The binder covers a patch of β-strands and an adjoining loop on small ribosomal subunit protein bS6 from a Halanaerobiaceae bacterium. This surface mixes aromatic and aliphatic side chains with charged ones.

Target sequence: MTRLYETAFVLRPDLEEEARDALLERIKGIITDNQGEIVEVDVWGNKKLAYEINKYDTGFYVIMTFKGGTALVKELERNFRILDGVLRSLVINKEG

The starting binder is a nanobody (VHH): QVQLVESGGGLVQPGGSLRLSCAASRSFSHVLYMGWYRQAPGKERESVASHDLFGITYYADSVKGRFTISRDNAKNTVYLQMNSLKPEDTAVYYCTTNYLSDYGPSWGQGTQVTVSS

The two are predicted to dock like this:
């Protein structure tokens, strides 16, 4: 069953542009490789944090909207936990 | 731009409690963070408590265990419950929000909290 989801995630601010772009493409690939459809990608860039995360006081914010099933969401969340460049992540079911 | 209106400040004795409120003109959807800063005369503005996009709450060490941040999304309102107040908590307290779509934080006009016997 396909639902509309939103994910917000924060990438390390000290990644070089090529490495950051590759990481973002890898995250997108998880969605498309698991029968998902990317609806929108909002790259917000570096933002000052209210508190430090792993000694960083800024982070690179991205919000993506996608369609997919629960198996995709579980795979995406698993990858967010192991990907070194991801400081924070959240996935929200937009439909309920 | 968001409008922020603080209320609930005042004069209180040491050991007392106050509850600050901040009404926002916008939903808290996609805030990087929202919370409270304070500024005492002659000092720099400092973070007191915040709540971020990921649901993580921060408290300054000086207020941890005494202050509690909370929010009511239906009313677009964030609160600061301040217990066991001390004279060093005397300051102007500012509500702040920082949305992903904005180029920096927005601030209210502040509410004075004075802790004195």

Every structure and outcome here is computed, so each verdict on binding is a prediction from a model, not a measurement. Residues are numbered sequentially along each chain, without an antibody numbering scheme. Mutations are always in the binder, and target residues are marked as such. Each mutant is built on the running best, initially the starting design, and compared with it.

## Mutant 1: Y33S

Y33, in CDR1, packs against A50 in the target's loop. After Y33S, does the binder bind more or less avidly?

Less avidly, the model predicts, and it finds no reliable pose. Serine keeps a hydroxyl but lacks the ring, so it probably cannot cover the alanine.

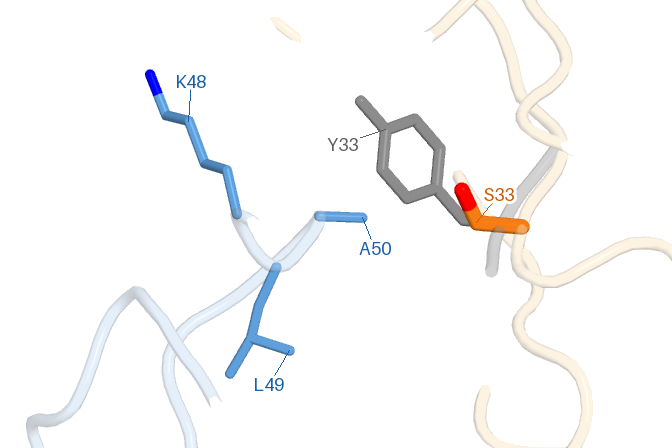
Y33S laid onto the earlier design's pose near target K48, L49 and A50, with the old side chain gray, the new one orange and target residues blue. Each close-up shows one of several predicted models, with close polar atoms joined by dashes; a bond that most other predictions lack is treated as absent in the text.

## Mutant 2: D52V

D52, in CDR2, rests against target Y51 and hydrogen-bonds to it. How does D52V fare against the running best?

It is predicted to fare far worse, and its placement is uncertain. Valine's side chain cannot hydrogen-bond, and its branched shape may also disturb the CDR2 turn.

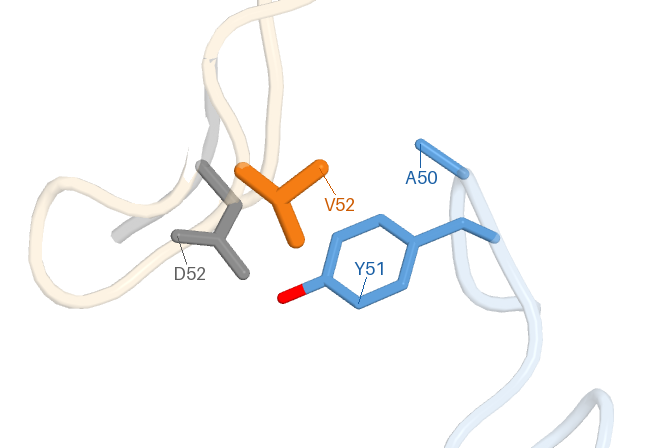
D52V laid onto the earlier design's pose, beside target A50 and Y51.

## Mutant 3: Y33H and Y103S

Y33 lies on target A50, while Y103 in CDR3 has no consistent contact. Would you expect Y33H with Y103S to help the binder engage?

No, predicted engagement seems unaffected, and the starting design stays. H33 still packs on target A50, and S103 makes no lasting contact. A smaller ring seems able to replace tyrosine, although the two mutations could mask each other.

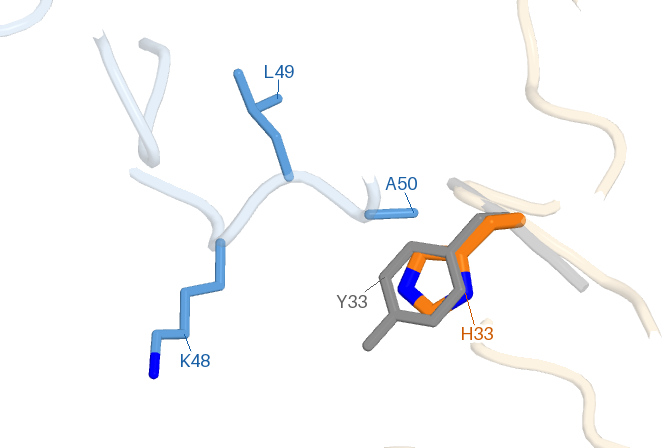
Y33H beside target K48, L49 and A50.

## Mutant 4: Y33G

Y33G removes the side chain that meets target A50. Would ordering it give me a better binder?

No, a worse one is predicted, with no dependable pose. Like serine, glycine offers no ring, which suggests that this loop needs a broad surface to lean on.

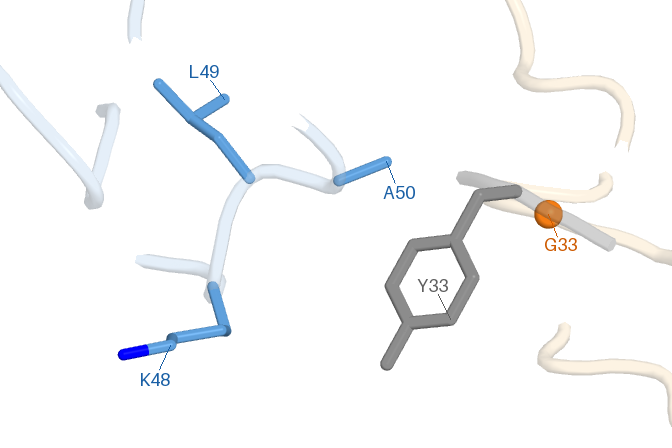
Y33G near target K48, L49 and A50.

## Mutant 5: Y33W

Y33W enlarges the ring over target A50. True or false: it strengthens binding.

False; predicted binding is essentially unchanged, and the mutation is not kept. W33 packs on target L49 and A50 and hydrogen-bonds to the target K48 backbone. Binder S47 and N98 gain hydrogen bonds to the target's backbone, and P105 meets target K48. However, binder H30 loses target E6 and I63, and D52 loses its hydrogen bond to target Y51. The gains and losses may cancel.

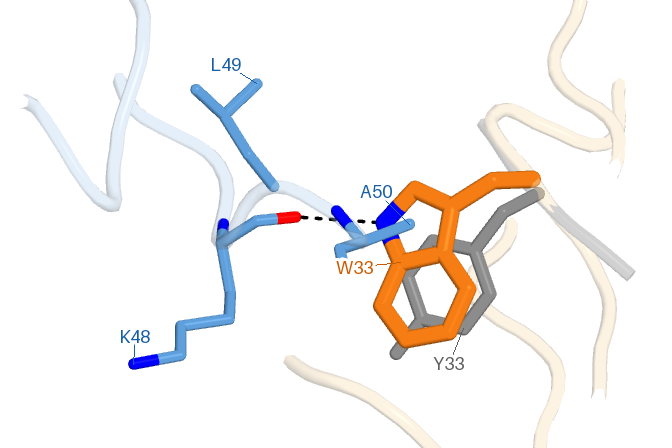
Y33W beside target K48, L49 and A50.

## Mutant 6: L32G

L32, in CDR1, packs against target K47 and Y61. After L32G, is binding more or less avid?

Less avid, by prediction, and the model cannot settle on a pose. Glycine leaves no side chain to meet the target's tyrosine and may make CDR1 too flexible.

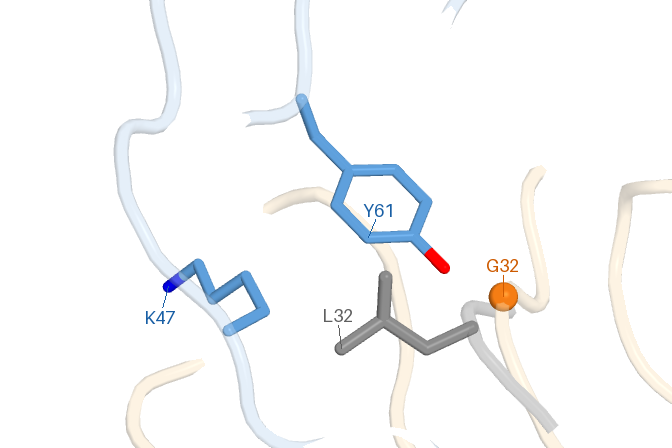
L32G laid onto the earlier design's pose, near target K47 and Y61.

## Mutant 7: N98Q and G104E

In CDR3, N98 grazes target K48 and G104 has no regular contact. How does N98Q with G104E compare with the running best?

It fares better in the prediction and becomes the running best. Q98 brushes target K47 and K48, and E104 brushes target K48. Binder H30 loses target E6 and I63, and S101 no longer packs on target W44. These contacts hardly explain the gain. An acid near the lysines may help, but neither mutation is tested alone.

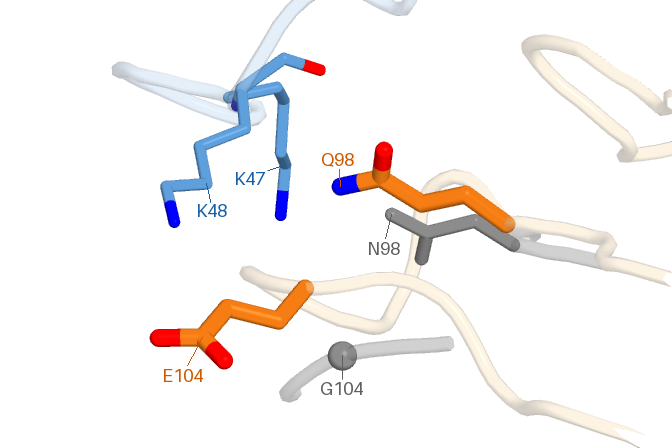
N98Q and G104E near target K47 and K48.

## Mutant 8: S50G, Q98M and S101G

S50 in CDR2 lightly touches target A50 and Y51. In CDR3, Q98 grazes target K47 and K48, and S101 grazes target W44 and K47. Should S50G, Q98M and S101G together help engagement?

No, they are predicted to hinder it severely, leaving no trustworthy pose. The old contacts are light, so the cause may be loop shape, which two new glycines could loosen. The loss of the Q98 amide may also matter.

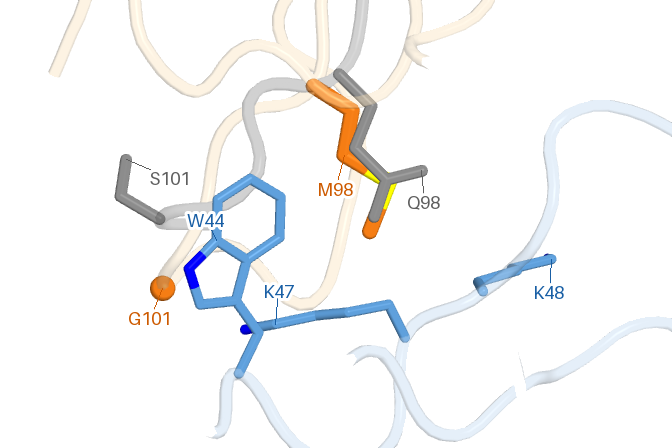
Q98M and S101G near target W44, K47 and K48.

## Mutant 9: I56T, Y58N and Y103D

In CDR2, I56 packs on target Y51 and R88, and Y58 on target Y51. Y103 now lies along target N46, K47 and K48, with a backbone-to-backbone hydrogen bond to the last. Would ordering I56T, Y58N and Y103D together give me a better binder?

No, the prediction is a worse binder. T56 keeps target Y51 and hydrogen-bonds to target R88, which also gains a salt bridge with binder D52. But N58 only skims target Y51, and D103 loses steady contact. The new polar links may not repay the lost packing, though no single mutation can be blamed.

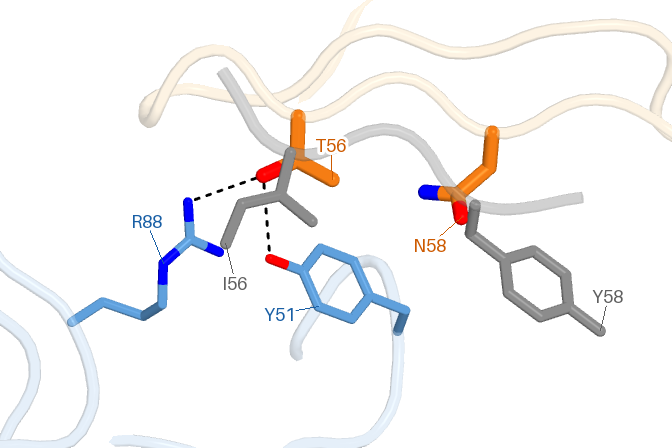
I56T and Y58N beside target Y51 and R88.

## Mutant 10: L100Y and D102Q

In CDR3, L100 nestles against target W44, Y61 and I63, and both L100 and D102 make backbone hydrogen bonds to target K47. True or false: L100Y with D102Q strengthens binding.

False; predicted binding gets much weaker, and the pose is unreliable. Tyrosine may be too large for the leucine's hydrophobic site, and glutamine removes a negative charge near a lysine. Either could be responsible.

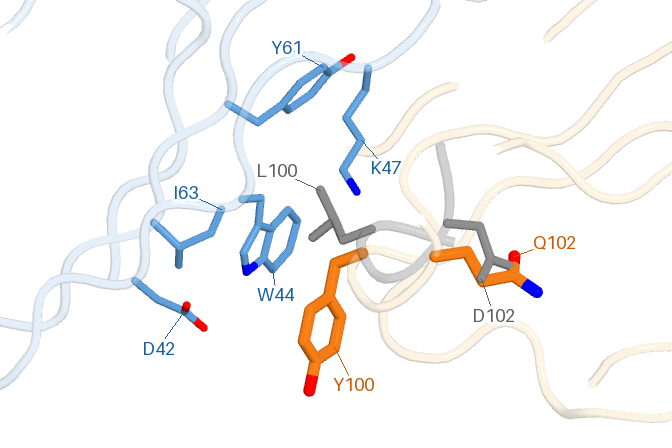
L100Y and D102Q with target D42, W44, K47, Y61 and I63.

## Mutant 11: Y33H

Y33 still packs on target A50, in a binder that now carries Q98 and E104. After Y33H alone, does it bind more or less avidly?

More avidly, the model suggests, so H33 is carried forward. It packs on target Y51, while binder P105 and W107 take up target A50 and D52 loses its hydrogen bond to target Y51. The smaller ring may let the target's loop settle differently. The earlier, neutral result came with a different CDR3, so the benefit may depend on context.

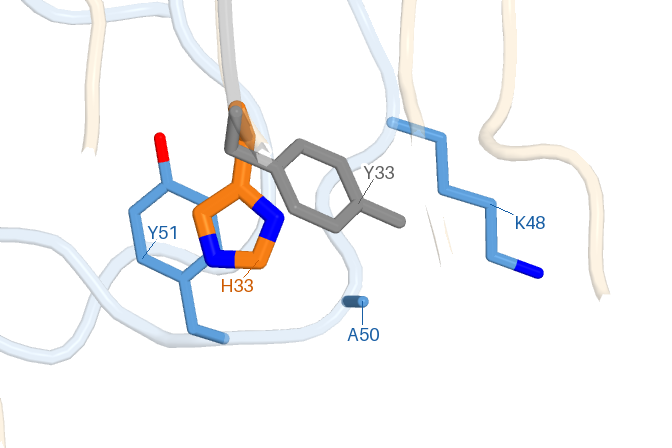
Y33H with target K48, A50 and Y51.

## Mutant 12: S29R, Y58R and D102E

In the current model, S29 in CDR1 and Y58 have no stable contact, and D102 just reaches target K47. How does the mutant with S29R, Y58R and D102E fare?

Far worse than the running best, by prediction. R29 makes no steady contact, R58 sits near the like charge of target R88, and E102 still only grazes target K47. Binder W107 loses target A50. Repulsion is a possible cause, but this mutant cannot separate it from the other changes.

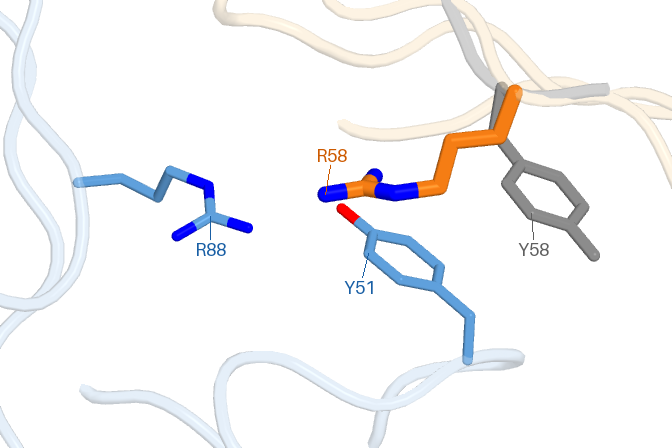
Y58R beside target Y51 and R88.

## Mutant 13: D102E

D102E alone lengthens the acid that grazes target K47. Would you expect it to help?

No, it is predicted to hinder engagement greatly. E102 makes the same faint contact, while binder Y103 loses target K47 and W107 loses target A50. The extra methylene may displace the neighboring stretch of CDR3. Since this mutation suffices for a large loss, the previous result need not reflect the arginines.

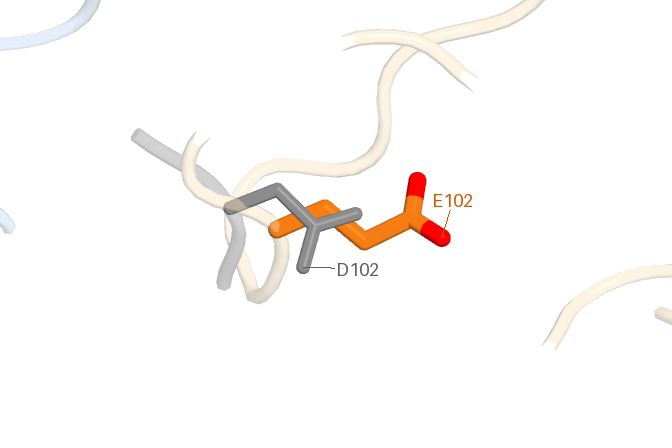
D102E, with no target residue close enough to be drawn.

## Mutant 14: L32A, Y58R and Y103S

L32 packs on target K47 and Y61, and Y58 has no steady partner. Y103 lies along target N46, K47 and K48, bonded backbone to backbone with the last. Would ordering L32A, Y58R and Y103S together give me a better binder?

Yes, a better one is predicted, and all three are kept. A32 retains target Y61, R58 packs on target Y51 despite the nearby target R88, and S103 only brushes target K47. H33 leaves target Y51 to pack on target L49 and A50 and hydrogen-bond to the target K48 backbone, while binder Y37 loses target A50. Smaller side chains at 32 and 103 may give H33 room to settle, but the credit belongs to the set.

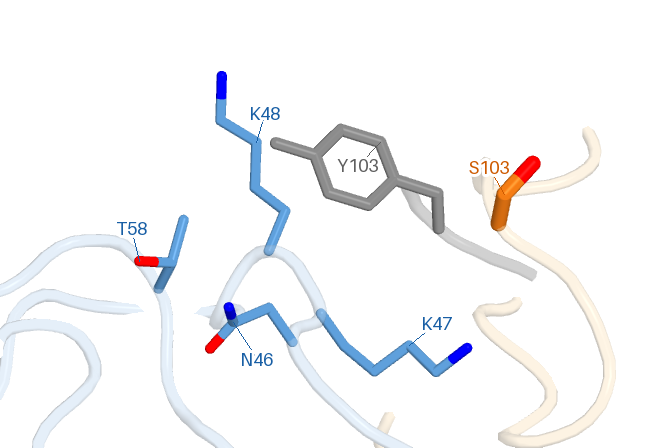
Y103S with target N46, K47, K48 and T58.

## Mutant 15: D102E

In the new running best, D102 makes a backbone hydrogen bond to target K47. True or false: D102E strengthens binding here.

True, predicted binding improves, and E102 is kept. The hydrogen bond persists and no new contact explains the gain. The same mutation was very costly before A32, R58 and S103 arrived, so perhaps the smaller neighbor at 103 now accommodates the longer acid.

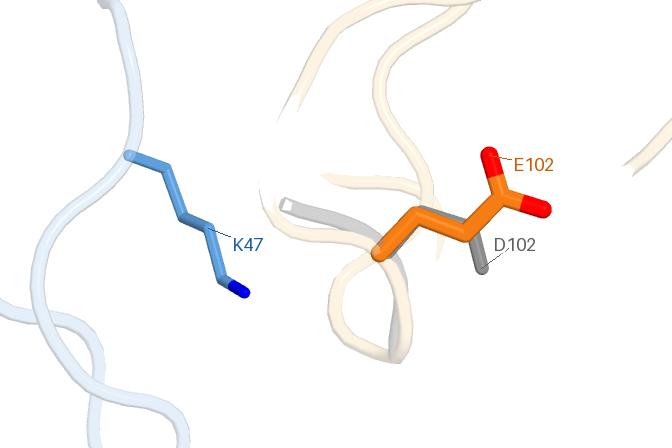
D102E beside target K47.

## Mutant 16: L53F, S101G and E102D

L53, in CDR2, packs on target A8 and Y61. S101 skims target W44, and E102 holds the backbone hydrogen bond to target K47. After L53F, S101G and E102D, is binding more or less avid?

Much less avid, the model predicts, with no credible pose. E102D undoes the preceding gain, phenylalanine may crowd the target's strands, and glycine may loosen CDR3. Their shares cannot be separated.

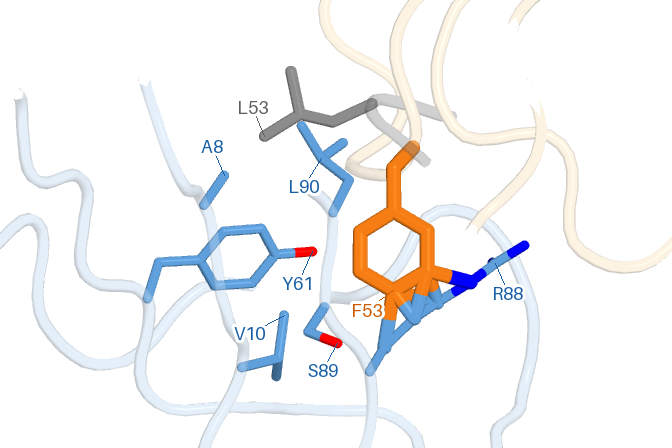
L53F with target A8, V10, Y61, R88, S89 and L90.

## What the target wants

The overall best is mutant 15, which carries L32A, Y33H, Y58R, N98Q, D102E, Y103S and G104E. It is predicted to bind far better than the starting design, with a confidently modeled interface.

Final sequence: QVQLVESGGGLVQPGGSLRLSCAASRSFSHVAHMGWYRQAPGKERESVASHDLFGITRYADSVKGRFTISRDNAKNTVYLQMNSLKPEDTAVYYCTTQYLSESEPSWGQGTQVTVSS

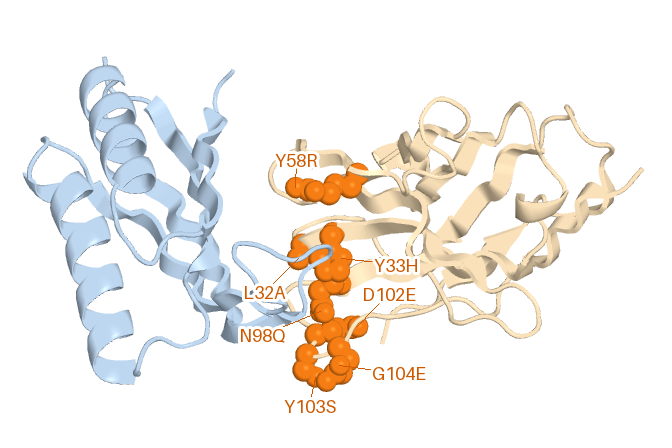
The final complex, with the target pale blue, the binder pale orange and side chains that differ from the start as orange spheres.

The predictions favor hydrophobic side chains on the target's strands. Binder F54 covers target A8, F9, V10, Y61, R88, S89 and L90, although it is never mutated, so its importance is inferred from contacts. Binder L53 meets target A8 and Y61, and L100 sits on target W44, Y61 and I63. A small alanine at 32 suffices against target Y61 in the final design, and H30 rests on target I63.

The target's loop favors a ring at binder position 33, best of all histidine once CDR3 has changed. Target Y51 takes a hydrogen bond from binder D52 and packing from I56 and R58. Around target K47, the models favor binder Q98, backbone hydrogen bonds from L100 and E102, and a CDR3 that also carries S103 and E104.

The predictions argue against glycine at 32, glycine or serine at 33, and valine at 52. Larger aromatics at 53 or 100 and glycine at 50 or 101 are suspect, though they appear only alongside other mutations. Glutamate at 102 is favored only after the changes at 32, 58 and 103, so it is best judged together with them.